Biochemist: The target is the regulatory chain of bacterial aspartate carbamoyltransferase: MKTYKVYAINDGTVIDHIPSTRALKVIEILGLENEGILTIGIGFSSQKMGKKDIVKIENKYLKKEETDKISLIAPGATINIIRNGKLKEKRKIELPEEYFNIVKCLNPNCITSKDDVPTRFKVVGISPLVLRCHYCERIVESGEIEII

The starting minibinder is: QEKNALNVIRISKDEATPSDGKVYKNGIYFKVDGKEYALVYKDGKWKLTDDPKIVEEWKKKQEQQ

Here is the predicted structure of the unmutated complex.
Amino acid sequence: MKTYKVYAINDGTVIDHIPSTRALKVIEILGLENEGILTIGIGFSSQKMGKKDIVKIENKYLKKEETDKISLIAPGATINIIRNGKLKEKRKIELPEEYFNIVKCLNPNCITSKDDVPTRFKVVGISPLVLRCHYCERIVESGEIEII
Amino acid sequence: QEKNALNVIRISKDEATPSDGKVYKNGIYFKVDGKEYALVYKDGKWKLTDDPKIVEEWKKKQEQQ
């Protein structure tokens, strides 16, 4: 059991149980690099997963769109909401039933590629993650996922 | 323990501070489980890379500090 006192923050978000080596990808996809203070923990021991990464984001709380993006990279990660130095909420990131305007469709003939139509992808497979475009039904597998 | 202390990095603007308290500007070299990485600040963004050319560049810079 790791103590969070070394990484304590007064207000913000701690993303725990990130698969090892993926913390910096999380930072990149959320565009967090320009503002505030981040703490990155890499390669910690975890009873659940052997090795894990952690990201602490001072003075930021994540929107649904942001947690949906994280679910693509770090499924099963845990969101911890810290207020006034105390853990106020702890929840596991879950895969949404549908990714709205987050994933690019790979079919150049899709209406979302030709027009300004937001993409919609349904989750049709887990482990590995498999998505299907709502419009053209193109299958996108985990290695092909491109985030807008 | 020294290995574990170096795998925690605080980032603020163009500075990276591992747990030993040294402050590195624009980039930092580090290891995780024997694998070498560089975390580099460029164009207002931090990016992780394991490109051997870039990693070696930052490793050398860090050793000269």

All structures, and every verdict on how a change affects binding, are computed rather than measured.

What does Glu15Lys in the binder do?

Structural biologist: Predicted binding is unchanged. Neither glutamate nor lysine keeps a lasting contact with the target from this spot on the second strand, which may explain why reversing the charge matters little. The starting design remains our reference, the best so far.

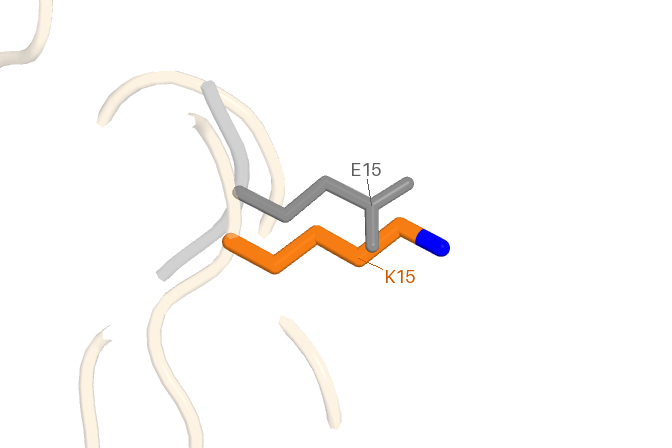
Glu15Lys, with the old side chain gray and the new one orange; target residues, blue in close-ups, are too distant to appear here. The close-ups each come from a single predicted structure, whose polar contacts are dashed; the description keeps to bonds found in a majority of the models.

Biochemist: What about Val8Ala with Ser12Glu?

Structural biologist: Predicted affinity stays about level. On the binder's first strand, Val8 rests against target Tyr7 and Phe44, whereas the smaller alanine only grazes Ile40 and Gly41. Glu12 meets target Ile37 more fully than serine does, and the binder shifts. A loss and a gain may cancel; neither change is kept.

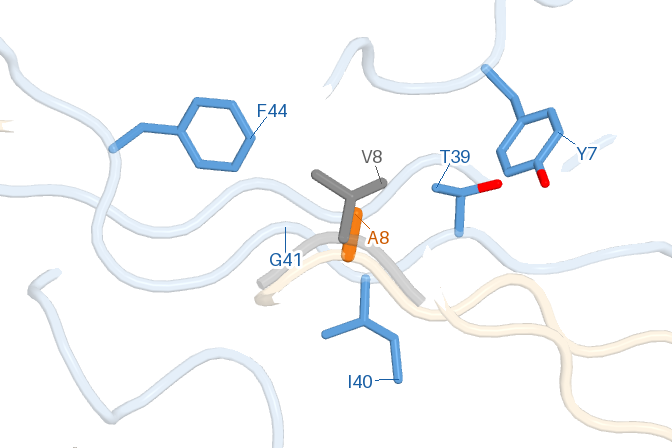
Val8Ala near target Tyr7, Ile40, Gly41 and Phe44.

Biochemist: And Ile9Val?

Structural biologist: It is predicted to leave binding much as it is, so isoleucine stays. Both residues form a backbone hydrogen bond with target Ile40, a link that needs no particular side chain.

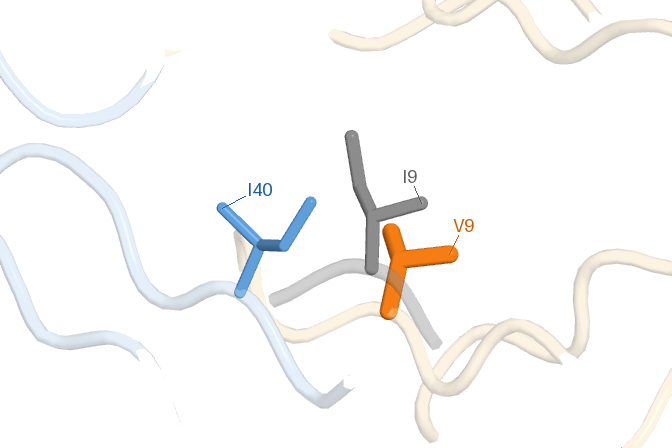
Ile9Val beside target Ile40.

Biochemist: How does Ile11Leu fare?

Structural biologist: Predicted affinity is similar. Leucine preserves the backbone hydrogen bond to target Leu38 and adds contact with Ile40, while binder Val8 reaches target Val6. The extra packing brings no evident benefit, and the reference stands.

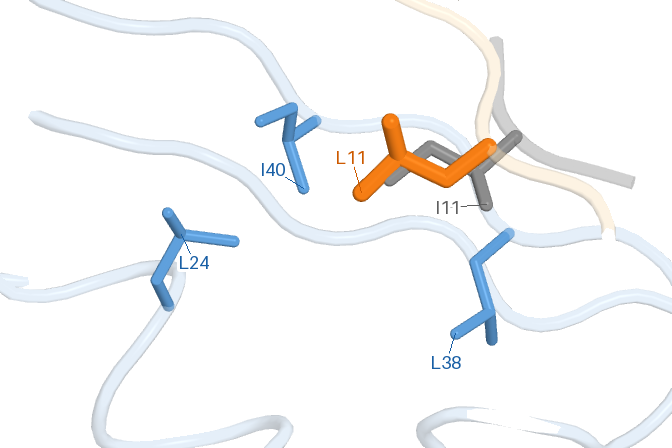
Ile11Leu among target Leu24, Leu38 and Ile40.

Biochemist: Suppose Arg10Asn accompanies Ile11Leu?

Structural biologist: Predicted binding is again unchanged. Arg10's salt bridge to target Glu58 gives way to a hydrogen bond from asparagine to target Thr39, with the Ile37 contact retained. Leu11 lies against target Leu38, still bonded to its backbone, and the binder repositions. These contacts may offset the lost charge pair, but neither change carries forward.

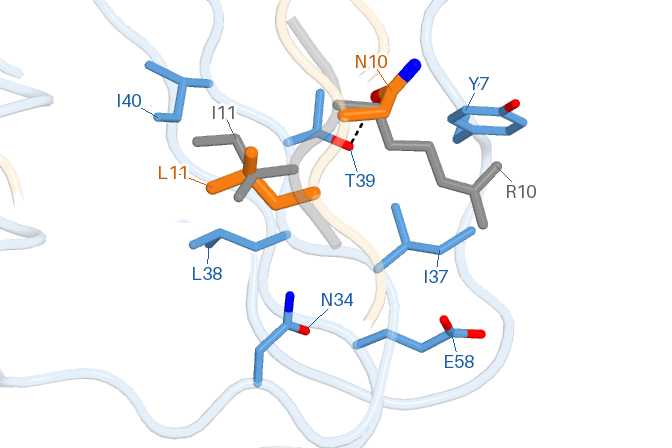
Arg10Asn and Ile11Leu with target Ile37, Leu38, Thr39 and Glu58.

Biochemist: What happens with Val8Ile?

Structural biologist: Predicted affinity holds steady. The larger isoleucine touches the same target rings, Tyr7 and Phe44, so its extra carbon seems to add little. Valine stays.

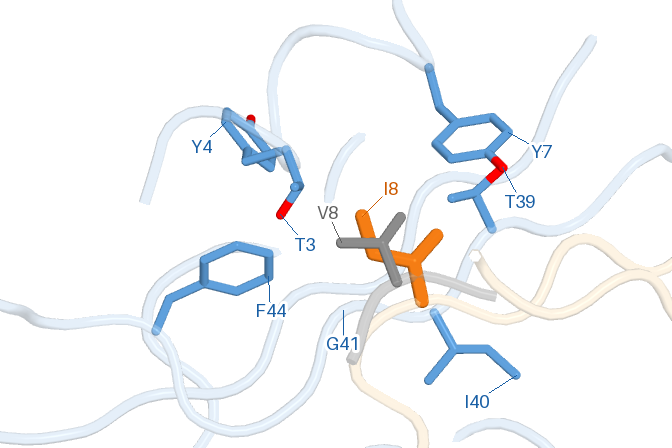
Val8Ile beside target Tyr7 and Phe44.

Biochemist: And Val8Asn?

Structural biologist: This too is predicted to preserve binding, and is not kept. The polar asparagine retains target Phe44 but loses Tyr7. Elsewhere, binder Ala5 meets target Tyr4, and binder Ser19 makes a backbone hydrogen bond with target Lys5. Position 8 appears tolerant.

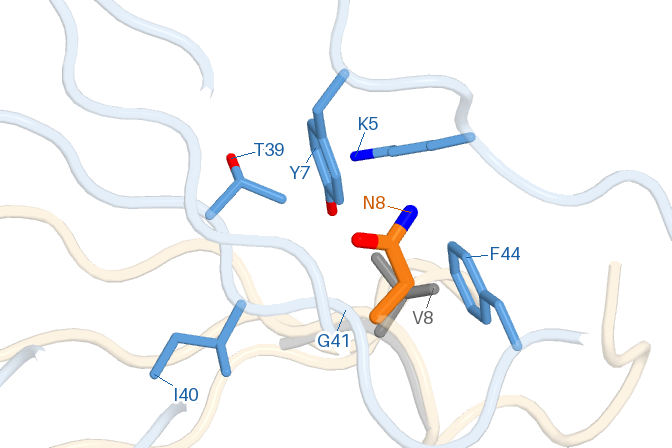
Val8Asn near target Lys5, Tyr7 and Phe44.

Biochemist: What does Leu6Tyr do?

Structural biologist: It is predicted to strengthen binding, and Tyr6 joins the reference. Neither residue at this loop position touches the target consistently, so the contacts do not explain the gain.

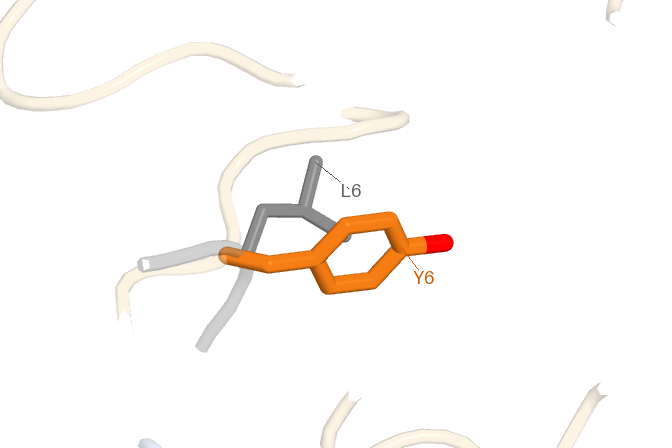
Leu6Tyr, with no target residue near enough to draw.

Biochemist: How about Ile11Leu with Lys45Arg?

Structural biologist: Predicted binding is essentially unchanged, so neither is adopted. In this reference Ile11 already touches target Ile40 and bonds to the Leu38 backbone, and leucine does likewise. On the fifth strand, arginine lies against target Glu33 as lysine does. Binder Val8 loses target Tyr7.

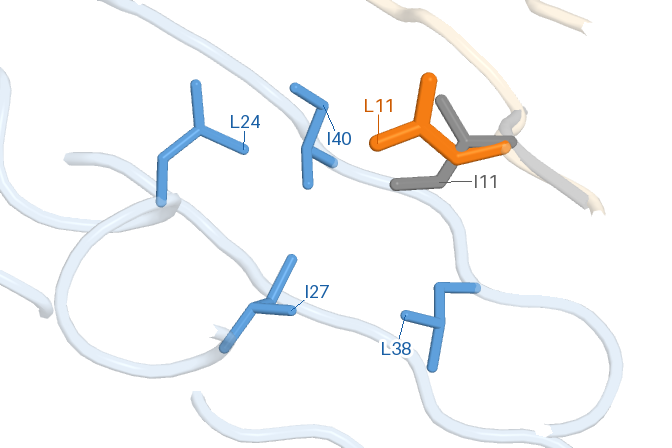
Ile11Leu with target Leu24, Ile27, Leu38 and Ile40.

Biochemist: And Leu39Phe with Lys45Arg?

Structural biologist: Predicted affinity is higher, and both enter the reference. On the fourth strand, Leu39 has no stable target contact, but phenylalanine reaches the target's helical Leu24 and Ile27. Arg45 now forms a salt bridge with target Glu33. Binder Ile9 gains target Ile42, binder Phe30 gains Leu24, and the binder's Leu48 backbone hydrogen-bonds to target Glu28, although Ile11 loses target Ile40. A larger ring plausibly fills this hydrophobic patch better, but the step does not separate the two changes.

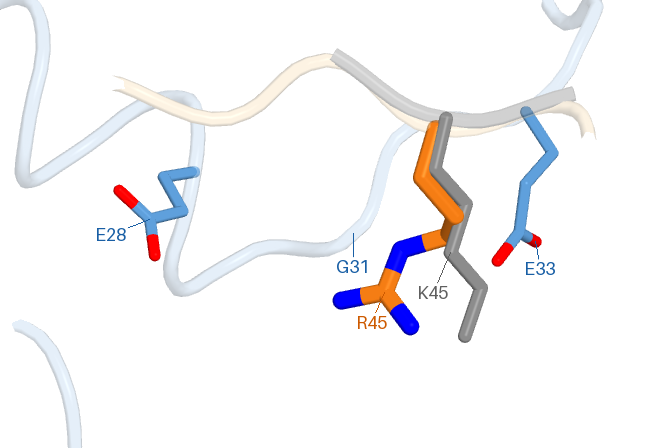
Lys45Arg near target Glu28, Gly31 and Glu33, with the old binder overlaid on the new pose.

Biochemist: What comes of Ile11Leu with Asp33Glu?

Structural biologist: The pair is predicted to weaken binding and is dropped. The binder's loop residue Asp33 has a salt bridge to target Lys51, whereas the longer glutamate merely brushes Thr21. Leu11 keeps its backbone bond to target Leu38 but loses the packing there. Binder Phe39 trades target Leu24 for Ile40, and the links from Ile9 to target Ile42 and from Leu48 to target Glu28 disappear. This step alone cannot assign blame.

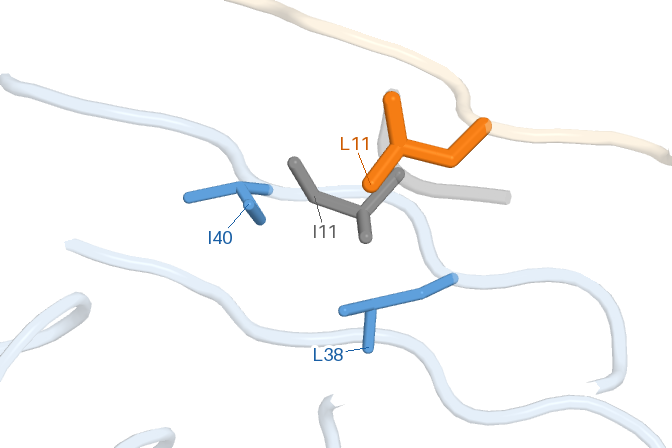
Ile11Leu beside target Leu38 and Ile40.

Biochemist: What about Phe39Tyr?

Structural biologist: Predicted affinity is lower, so phenylalanine stays. Its ring sits against target Leu24 and Ile27, while tyrosine only skims Ile27, Glu33 and Ile40. Binder Ile9, Phe30 and Leu48 lose their links to target Ile42, Leu24 and Glu28, respectively, though Asn7 gains target Phe44 and Trp46 gains target Glu33. The added hydroxyl may fit poorly among these particular neighbours.

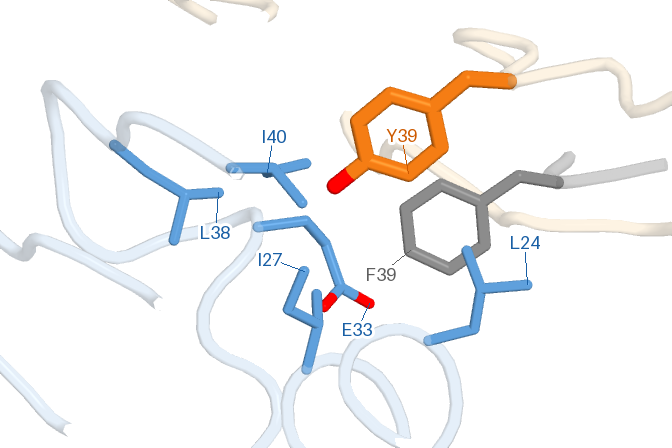
Phe39Tyr among target Leu24, Ile27, Glu33 and Ile40.

Biochemist: And Asp33Glu by itself?

Structural biologist: Predicted binding is unchanged, and aspartate stays. A hydrogen bond to target Ser20 replaces the Lys51 salt bridge. That suggests the earlier setback with Ile11Leu stems from the leucine in that setting, or from the combination.

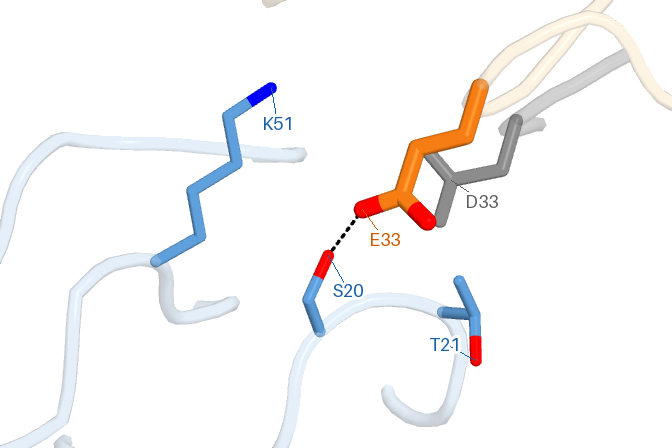
Asp33Glu near target Ser20, Thr21 and Lys51.

Biochemist: What if Asp33Glu and Phe39Tyr come together?

Structural biologist: They are predicted to diminish binding, and the reference stands. Glu33 in the binder keeps the bridge to target Lys51, but Tyr39 holds target Leu24 without Ile27, and Ile9 loses target Ile42. Given the single changes, tyrosine is the likelier cause.

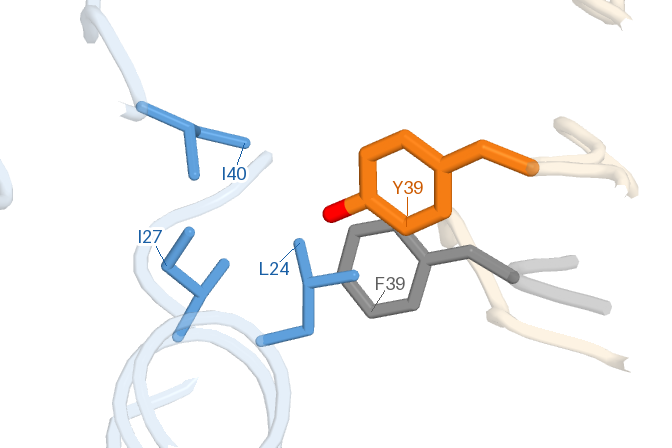
Phe39Tyr with target Leu24, Ile27 and Ile40.

Biochemist: How does Ile9Val fare on this reference?

Structural biologist: Predicted binding is greatly reduced, so isoleucine is retained. The backbone bond to target Ile40 survives, but the shorter valine misses Ile42, and binder Leu48 loses its bond to target Glu28. In the starting design Ile9 lacks that Ile42 contact, which may be why the same change is harmless there.

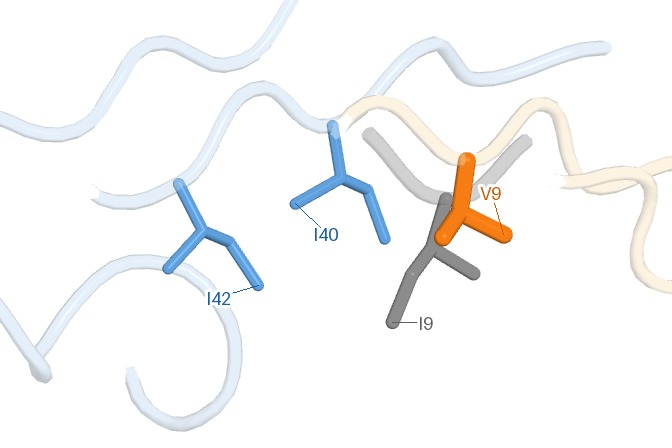
Ile9Val beside target Ile40 and Ile42.

Biochemist: And Ile11Leu with Phe39Tyr?

Structural biologist: Together they are predicted to boost binding greatly, and both join the reference. Leu11 keeps the backbone bond and packing with target Leu38, while Tyr39 lies against target Leu24 and Ile40 instead of Leu24 and Ile27. Binder Ser12 gains target Ile37, and binder Tyr37 gains Leu24. Asp33 swaps its salt bridge for contact with target Thr21, and the links from Ile9 to target Ile42 and from Leu48 to target Glu28 go.

Neither change helps where tried alone, so they seem to cooperate. Perhaps leucine's different branching lets the tyrosine settle, though the contacts do not account for so large a gain.

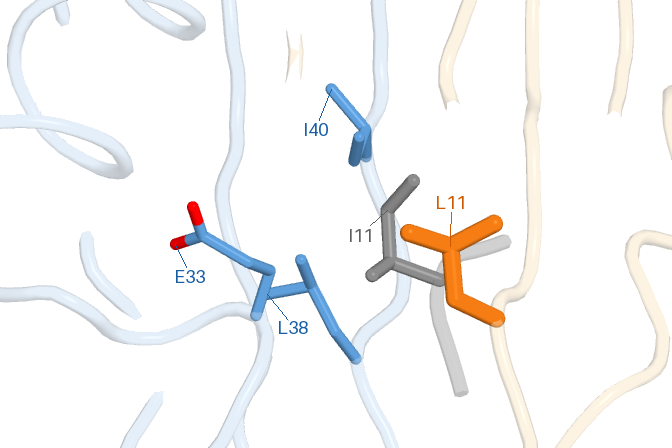
Ile11Leu near target Glu33, Leu38 and Ile40.

Biochemist: Which design is best overall?

Structural biologist: This one, with far higher predicted affinity than the start and a confidently modelled interface. It carries Leu6Tyr, Ile11Leu, Leu39Tyr and Lys45Arg: QEKNAYNVIRLSKDEATPSDGKVYKNGIYFKVDGKEYAYVYKDGRWKLTDDPKIVEEWKKKQEQQ

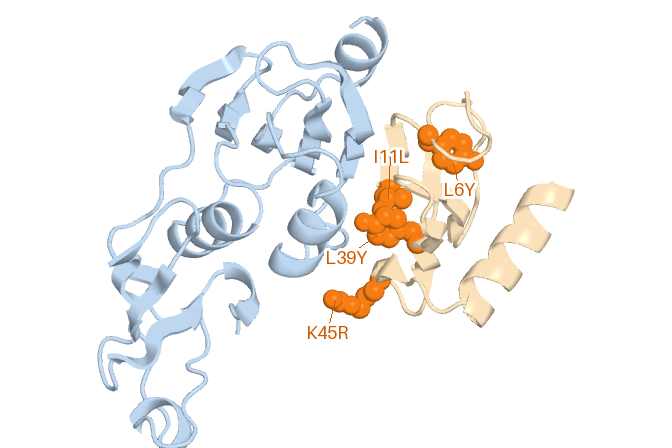
The final complex, with the target pale blue, the binder pale orange and side chains that differ from the start as orange spheres.

Biochemist: What does this target want from a binder?

Structural biologist: The predictions favor backbone pairing along a target strand, with binder Asn7, Ile9 and Leu11 bonded to target Ile42, Ile40 and Leu38. Between them, Val8 covers target Tyr7 and Phe44, and Arg10 pairs with target Glu58, though both tolerate the substitutes tried.

They also favor hydrophobic and aromatic side chains around target Leu24, supplied by binder Phe30, Tyr37, Tyr39 and Leu48. Position 39 does best with a ring matched to position 11: phenylalanine with isoleucine or, better still, tyrosine with leucine. Tyr6 is favored for no visible reason. Arg45 ends up against target Asn34, but its own contribution is unproven.

They argue against Tyr39 alongside Ile11, against pairing Leu11 with Glu33 in the Phe39 binder, and against shortening Ile9 where it reaches target Ile42. Individual salt bridges appear replaceable, while the combined fit of the hydrophobic side chains seems to matter more.